Nanobody design against a Pleistophoridae glutathione peroxidase

The nanobody covers a surface near the C-terminal end of a glutathione peroxidase from Pleistophoridae. Here a short strand carrying lysine and arginine lies beside an acidic loop and helix, with proline and leucine providing a nonpolar patch among the charges. All structures and binding effects described here are computed, and none has been measured.

Target sequence: MARKVSDEFYALSAKDMNGNDYKFEKLRDNVVLIINSATKCGFATTTFENLVALAERYHDKNLKILLFPCSQFRNQELEDSEKVRKNIERYSKEFIVFEKVDVKGENAHPVFKFLIKHLKGTITDNVKWNFTKFLIDQNGIPTKRYGPMEPVNVDDPLIEDLLADN

Starting nanobody: QVQLVESGGGLVQAGGSLRLSCAASGFIFNILAAYWYRQAPGKEREWVAAINYNGNKTRYADSVKGRFTISRDNAKNTVYLQMNSLKPEDTAVYYCNVTARLRDGLIGDYWGQGTQVTVSA

Predicted structure:
């Protein structure tokens, strides 16, 4: 069961902002934080600032932060992908930024179909708003889903526990 | 194979206190981070508190800071929520959530079935 889920995760890929295929095999041995983002959302500044502090604390410590821009929630992402990239890069060059995707519905990106399948929501399994966060452990196992208003900051208890000696 | 059982809920008057417990059982090696969430009628489930493995890092939602305290007893695989100065707005079903490492080394996300807390005016 767990080996099958791990294999499924590492078989995934997504297009980065340059249109290149980013293979999730590159994520082996890292804790991975996956977030659907939207530049114009009211949560954006606070979330990105928290992510900067997190990336700085765990620089070279096997944490990867993956951002998937999404317009599905009140159309709050920019149309121009270059502007999205520049906005996000202003915060940190350590974030891995992907092309804009759908995260719910029939056309949801395979990454989000995987996440929803393995990390159940409270009422429905669908992503419900911008800045939903998904945490994957060092073995590719989906471990925690955080709602939009649930902070993931520099002192996140689970990220700290996973990146401590384990 | 892992079960979480919340207890300690009930009816209490505003200004009162309750202590919730979440006992984990099964083939658990240890519990990593642990959390309390709550869901009021007609509302989305919301995060309340979090605690790390060592118990030295705690986080609280703004609505409960200074009134609620999360704690844990790792020897008993049990997580607690001390709720003081309760308000009618705290009325909800309270859910325990943990990330646990199983004895085979796998990590999983586990939820309890919830315990009702009702705070009367």

Residues are numbered sequentially along each chain, without an antibody numbering scheme. Each design edits the baseline, meaning the best nanobody so far, and is compared with it.

1. The edit L32->I alters a CDR1 leucine that rests against the target's D161. As for this edit, the binder is predicted to end up binding worse. Isoleucine still touches D161, but the binder's A33 and Y53 lose their backbone hydrogen bonds to that residue. Branching close to the main chain may disturb how the loops meet the helix in this pose.

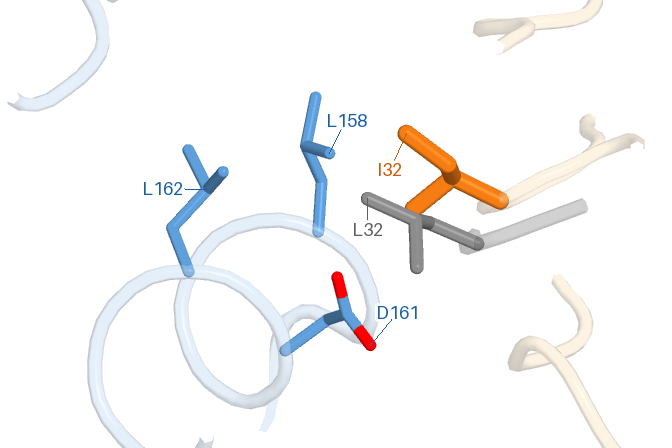
L32->I beside target L158, D161 and L162, with the old side chain gray, the new one orange and target residues blue. In every panel, a dashed line is a polar contact in that particular model; the text counts only contacts that most of the models share.

2. This design combines A33->T and L106->I. In CDR1, A33 lies on target P157 and L158 and bonds to D161 through its backbone; in CDR3, L106 touches target A2. Upon these edits, the modelled complex forms less readily. Both replacements keep the same partners, but the binder's L32 leaves D161. The larger threonine may crowd the helix, although neither edit is tested alone.

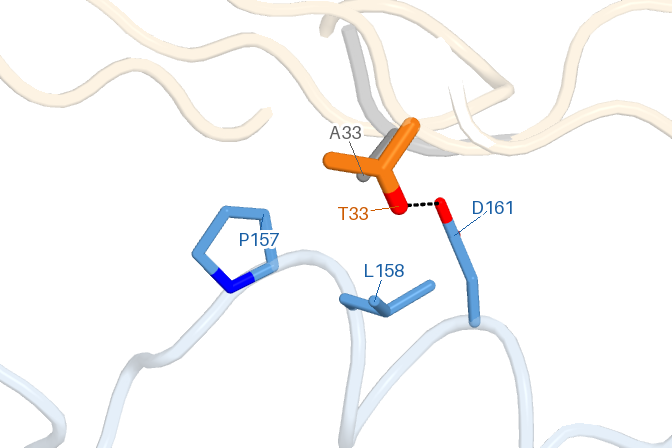
A33->T with target P157, L158 and D161.

3. The edits are L32->F, R59->Y and R101->N. L32 touches target D161, R59 in CDR2 forms a salt bridge with target D155, and R101 in CDR3 only grazes target N166. The predicted verdict is greatly reduced binding. No reliable pose emerges. Removing two positive charges opposite an acidic surface is a plausible cause, as is the bulk of phenylalanine.

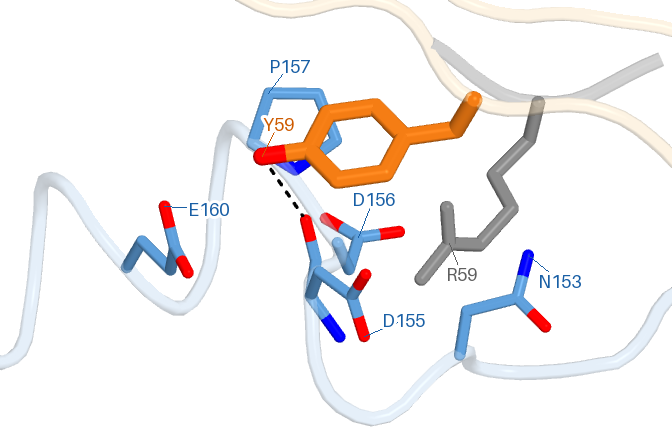
R59->Y with target D155, D156, P157 and E160.

4. L106->K puts a charge on the CDR3 residue that touches the target's A2. The binder is expected to end up binding worse. Lysine keeps that contact, so the contacts do not explain the decline, though a charged side chain may suit the nonpolar start of the target chain less well.

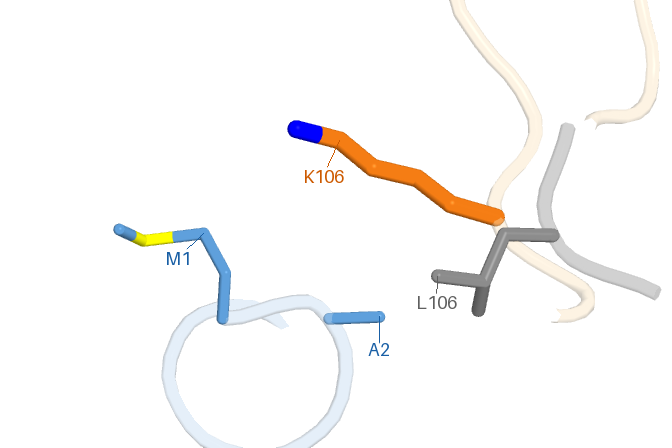
L106->K with target M1 and A2.

5. L32->I returns, paired with N52->S in CDR2; the old residues lie against target D161 and P157, respectively. Upon this pair, the complex is predicted to form less readily. I32 also reaches target L158, but the shorter serine scarcely meets P157. The backbone bonds to D161 vanish as in design 1, so the isoleucine could account for the decline by itself.

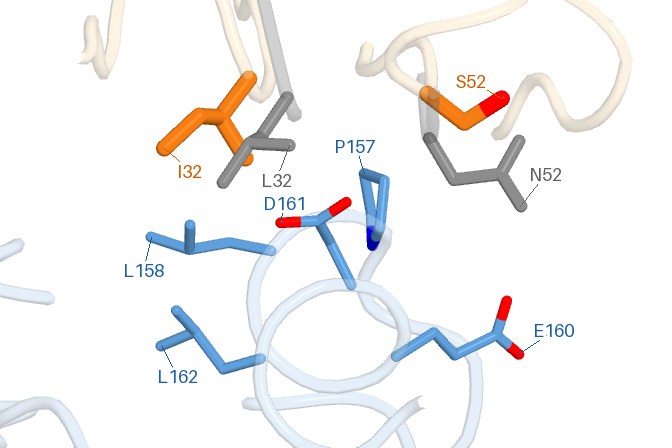
L32->I and N52->S with target P157, L158 and D161.

6. Y35->D replaces a CDR1 ring lying against target K144, while D109->T changes a CDR3 residue that brushes target T143. The computed verdict is sharply reduced binding. The model cannot place this binder with confidence. Aspartate might seem a natural partner for lysine, but it gives up the ring's packing surface and adds negative charge near target E150, which may outweigh any attraction. The share of D109->T is unknown.

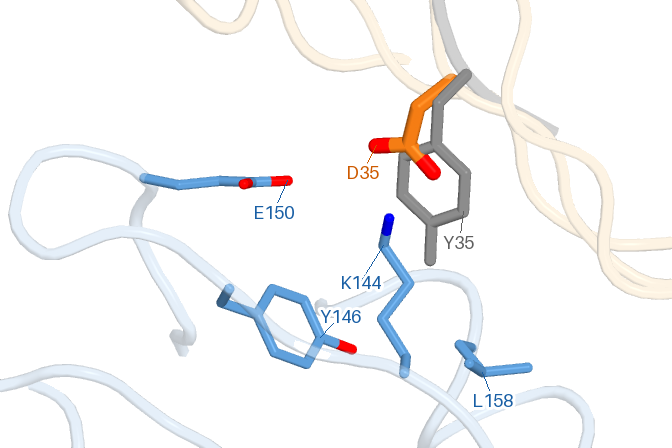
Y35->D, laid onto the earlier design's pose, with target K144, Y146, E150 and L158.

7. T58->I changes a CDR2 residue with no stable contact to the target. As for this edit, the binder ends up binding better in the prediction, and the design becomes the baseline. Isoleucine makes no stable contact either. Elsewhere, the binder's E44 meets target I123, and its K57 no longer sits near the like charge of target R57. The benefit is presumably indirect, perhaps through the way position 58 supports its neighbors.

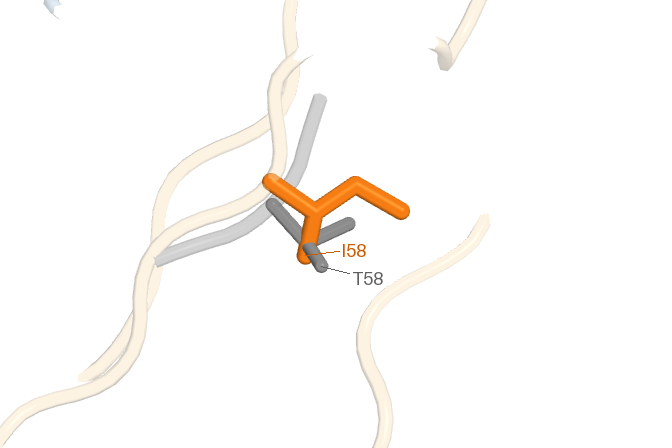
T58->I, with no target residue close enough to be drawn.

8. The edits are N30->R in CDR1 and I107->G in CDR3. N30 has no lasting target contact, and I107 only skims target D137, I141, T143 and L162. Upon these edits, the modelled complex forms more readily, and both are carried forward. Neither new residue makes a firm contact, but the pose shifts. The binder's Y35 gains a hydrogen bond to target D156, L32 moves from D161 to L158, and A33 gives up P157 and D161. Glycine may let CDR3 settle differently, or arginine may favor the acidic surface from a distance.

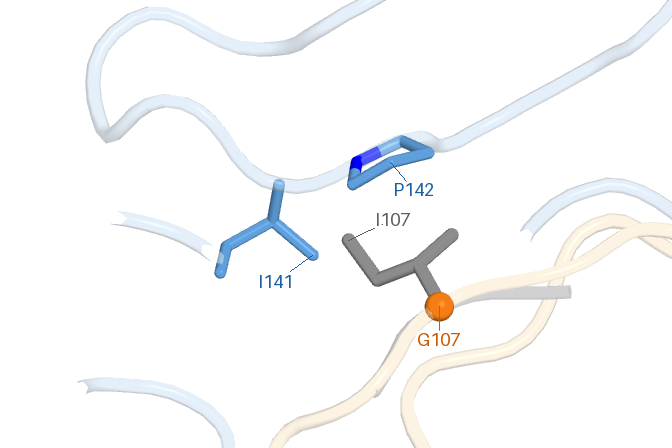
I107->G near target I141 and P142, with the old binder laid onto the new pose.

9. This design carries Y35->I, N52->R and G107->A. In the baseline, Y35 touches target K144 and bonds to D156, N52 touches target P157 and bonds to D161, and G107 grazes target H118, I141 and P142. The predicted verdict is much weaker binding. R52 forms a salt bridge with D161 and A107 a backbone bond with target K120, but I35 trades the tyrosine's partners for P157 and L158. The new bonds apparently cannot offset what is lost, which includes the packing of binder L32 and A33 on L158.

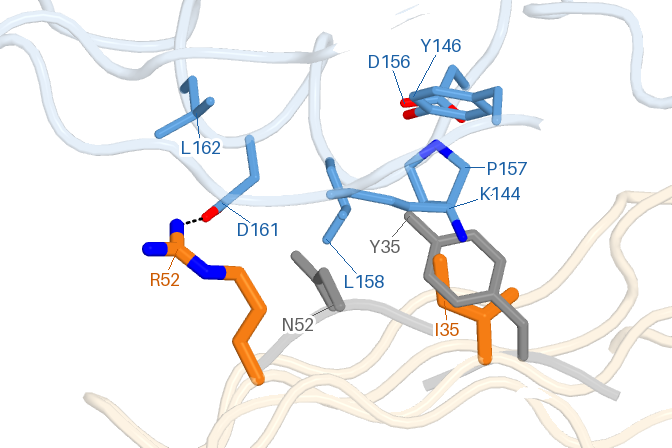
Y35->I and N52->R with target K144, D156, P157, L158 and D161.

10. N52->K alone replaces the asparagine that lies on target P157 and bonds to D161. As for this edit, the binder is predicted to end up binding far worse. Lysine forms salt bridges with target D161 and D165, but the binder's K57 switches from D161 to E160, and A33 loses target L158. A long cation here probably competes with K57 and displaces nearby packing, so extra salt bridges need not help.

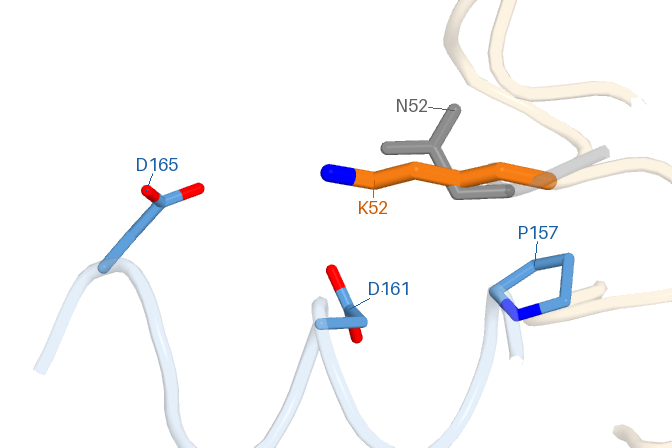
N52->K with target P157, D161 and D165.

11. The edits are A33->V, K57->Y and N97->E. A33 touches target L158, K57 in CDR2 lies along target P157 and E160 and pairs with D161, and N97 in CDR3 bonds to target K144. Upon these edits, the complex is expected to form far less readily. No dependable pose is found. Crowding at 33, the missing charge at 57 and a new acid at 97 could each contribute.

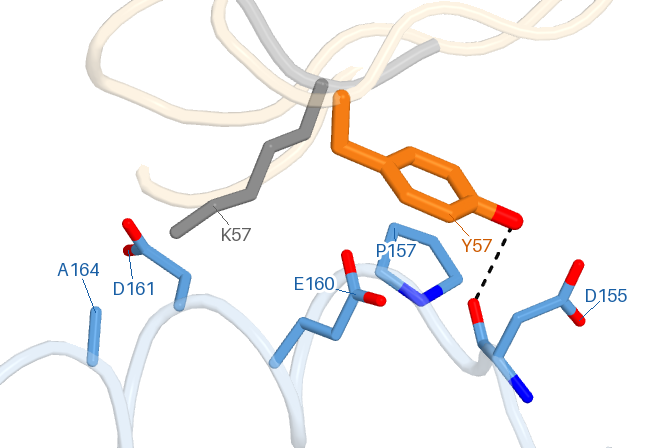
K57->Y with target D155, P157, E160 and D161.

12. Y53->K in CDR2 accompanies T99->I and D109->E in CDR3. Y53 grazes target D161, T99 touches target T143 and L158, and D109 lies against target K144 while bonding to the backbone of R145. The computed verdict is improved binding, and all three edits enter the baseline. I99 adds packing on K144, and E109 adds a salt bridge to it while keeping the backbone bond; K53 stays peripheral. The binder's Y37 also gains a bond to K144. Enclosing this lysine, with nonpolar contact along its stem and an acid at its tip, is the likely gain, though no edit is isolated.

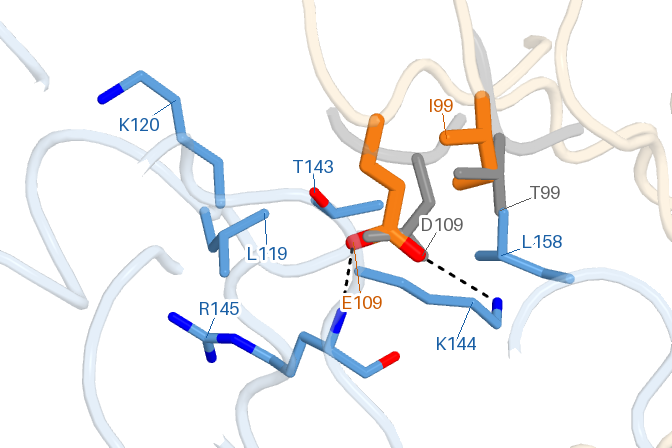
D109->E and T99->I with target T143, K144, R145 and L158.

13. I99->Y and R101->Q both alter CDR3. I99 touches target T143, K144 and L158, while R101 pairs with target D137, lies on I141 and bonds to T143. The binder is predicted to end up binding worse. Y99 reaches D137 and L162 but leaves K144, and Q101 holds no contact. The pose shifts, breaking the bond from binder Y35 to target D156. The ring may be too large for this site, and losing the arginine may add to the cost.

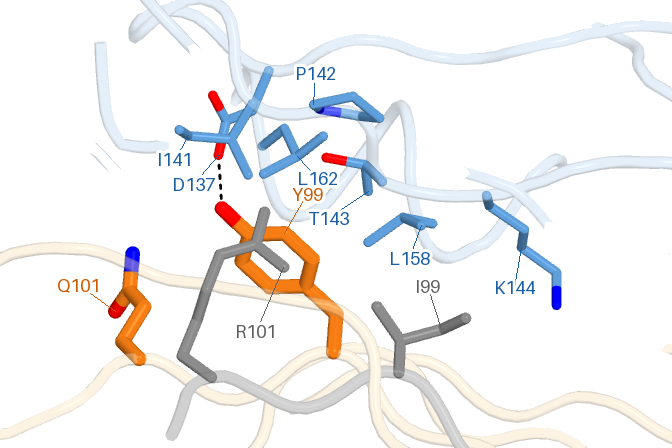
I99->Y and R101->Q with target D137, I141, T143, K144 and L158.

14. L32->I is tried with K53->R. Both old residues now only brush target D161, and L32 also skims L158. Upon these edits, the modelled complex forms about as readily, and the baseline stays. I32 settles on L158, while R53 remains marginal. The backbone bond from binder A33 to D161 is already absent in this pose, which may explain why isoleucine is tolerated here but costly in design 1.

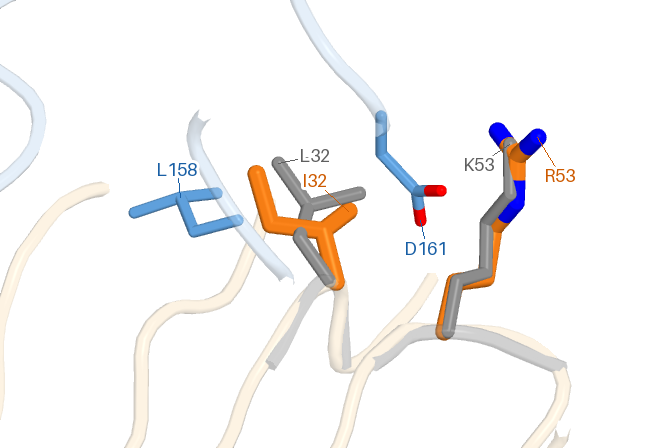
L32->I and K53->R with target L158 and D161.

15. Y35->W comes with G105->I and G108->K in CDR3. Y35 touches target K144 and bonds to D156; G105 grazes target A2, and G108 grazes P142 and T143. The predicted verdict is greatly reduced binding. Tryptophan spreads over target K144, Y146, P157 and L158 but loses D156, I105 meets A2, and K108 finds no partner. The pose shifts and binder N52 leaves target D161, suggesting that the larger ring, the loss of the glycines, or both, disturb the fit.

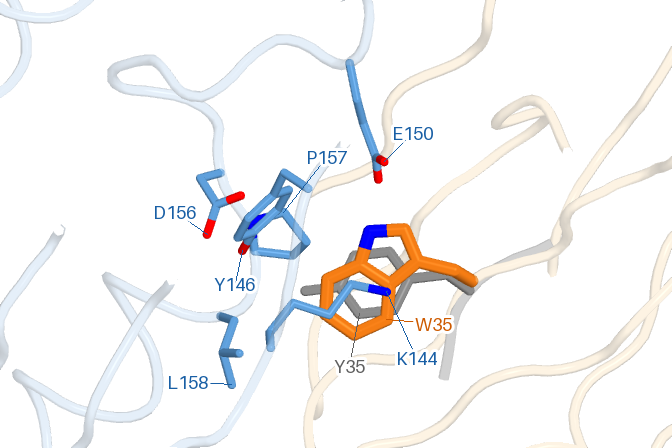
Y35->W with target K144, Y146, D156, P157 and L158.

16. Y35->W is now combined with I99->L and E109->D. All three old residues touch target K144, with Y35 also bonding to D156 and E109 to the backbone of R145. As for this set, the binder is expected to end up binding far worse. W35 again lacks the D156 bond, L99 leaves K144, and the shorter D109 barely reaches it. Even these conservative edits seem to loosen the enclosure around the lysine.

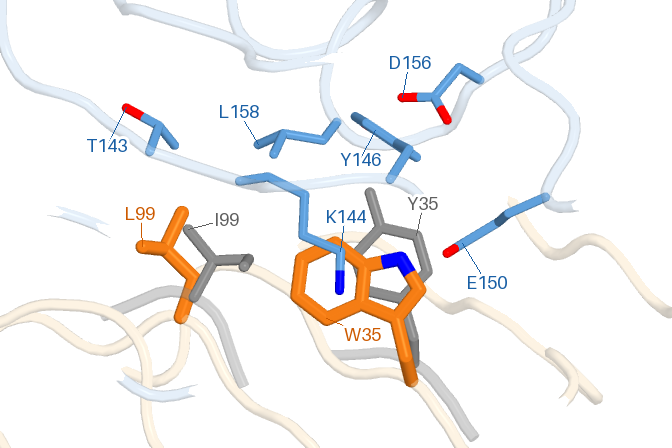
Y35->W and I99->L with target T143, K144, D156 and L158.

17. The edits are L32->Q, I99->V and G107->I. L32 skims target L158 and D161, I99 touches target T143, K144 and L158, and G107 brushes target I141 and P142. Upon these edits, the complex is predicted to form about as readily, so none is kept. Q32 stays marginal, valine retains K144 and L158, and I107 takes up T143. The binder's R101 loses its contacts, so neither these nor glycine at 107 appears indispensable.

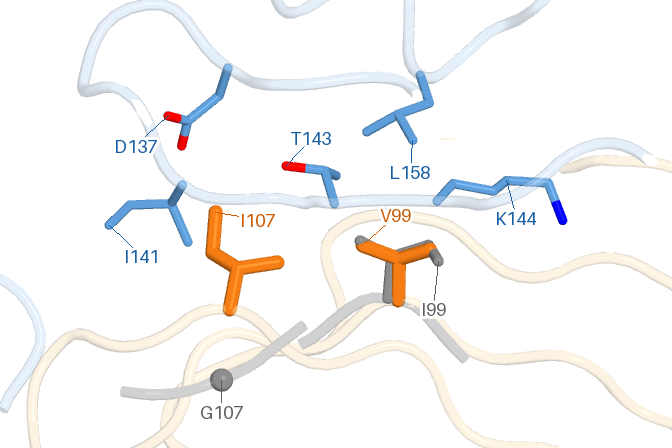
I99->V and G107->I with target I141, T143, K144 and L158.

18. G105->S is paired with E109->P. G105 grazes target A2, while E109 forms a salt bridge with target K144 and bonds to the backbone of R145. The computed verdict is reduced binding. Serine makes no lasting contact, and proline touches only target L119. The pose shifts, and binder Y35 loses target D156. Proline has neither a charge nor a backbone NH, and the loss of the bonds at 109 is the likelier cause.

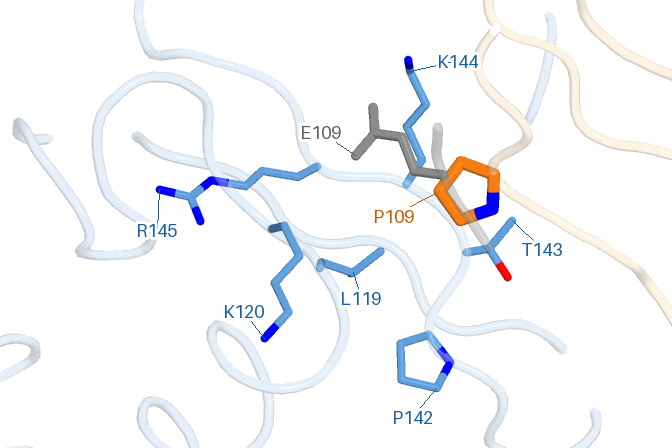
E109->P with target L119, K144 and R145.

The best nanobody overall is design 12, which carries N30->R, Y53->K, T58->I, T99->I, I107->G and D109->E. It is predicted to bind far better than the start, with a confidently modelled interface.

Final nanobody: QVQLVESGGGLVQAGGSLRLSCAASGFIFRILAAYWYRQAPGKEREWVAAINKNGNKIRYADSVKGRFTISRDNAKNTVYLQMNSLKPEDTAVYYCNVIARLRDGLGGEYWGQGTQVTVSA

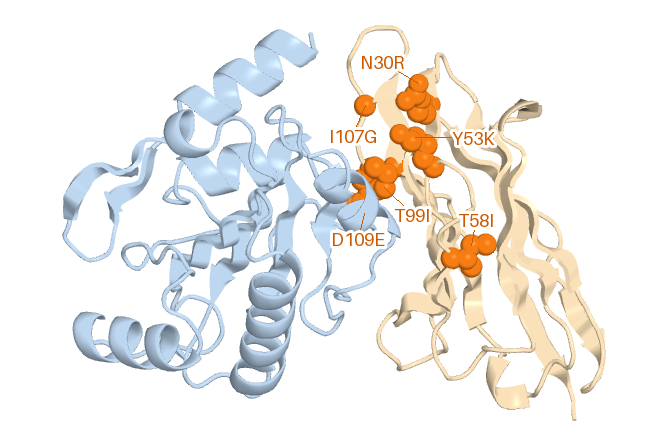
The final complex, with the target pale blue, the binder pale orange and side chains that differ from the start as orange spheres.

The predictions favor a binder that surrounds the target's K144. Y37 and N97 offer it hydrogen bonds, glutamate at 109 supplies a salt bridge, and a compact beta-branched residue at 99, isoleucine or perhaps valine, spans K144 and target L158. Tyrosine at 35 links K144 to target D156; every design replacing it fares far worse, although always alongside other edits.

Along the acidic loop and helix, the predictions favor positive charges at binder positions 57 and 59, facing target D155, E160 and D161, together with a small alanine at 33 and a neutral asparagine at 52. At the margins they favor leucine over lysine at 106 and isoleucine over threonine at 58, while 32 and 53 accept some variety in the final pose. The changes to avoid are long cations at 52 and, less certainly, large rings at 99 and residues at 109 that cannot reach K144. On this surface, added contacts are not expected to help when they displace those already in place.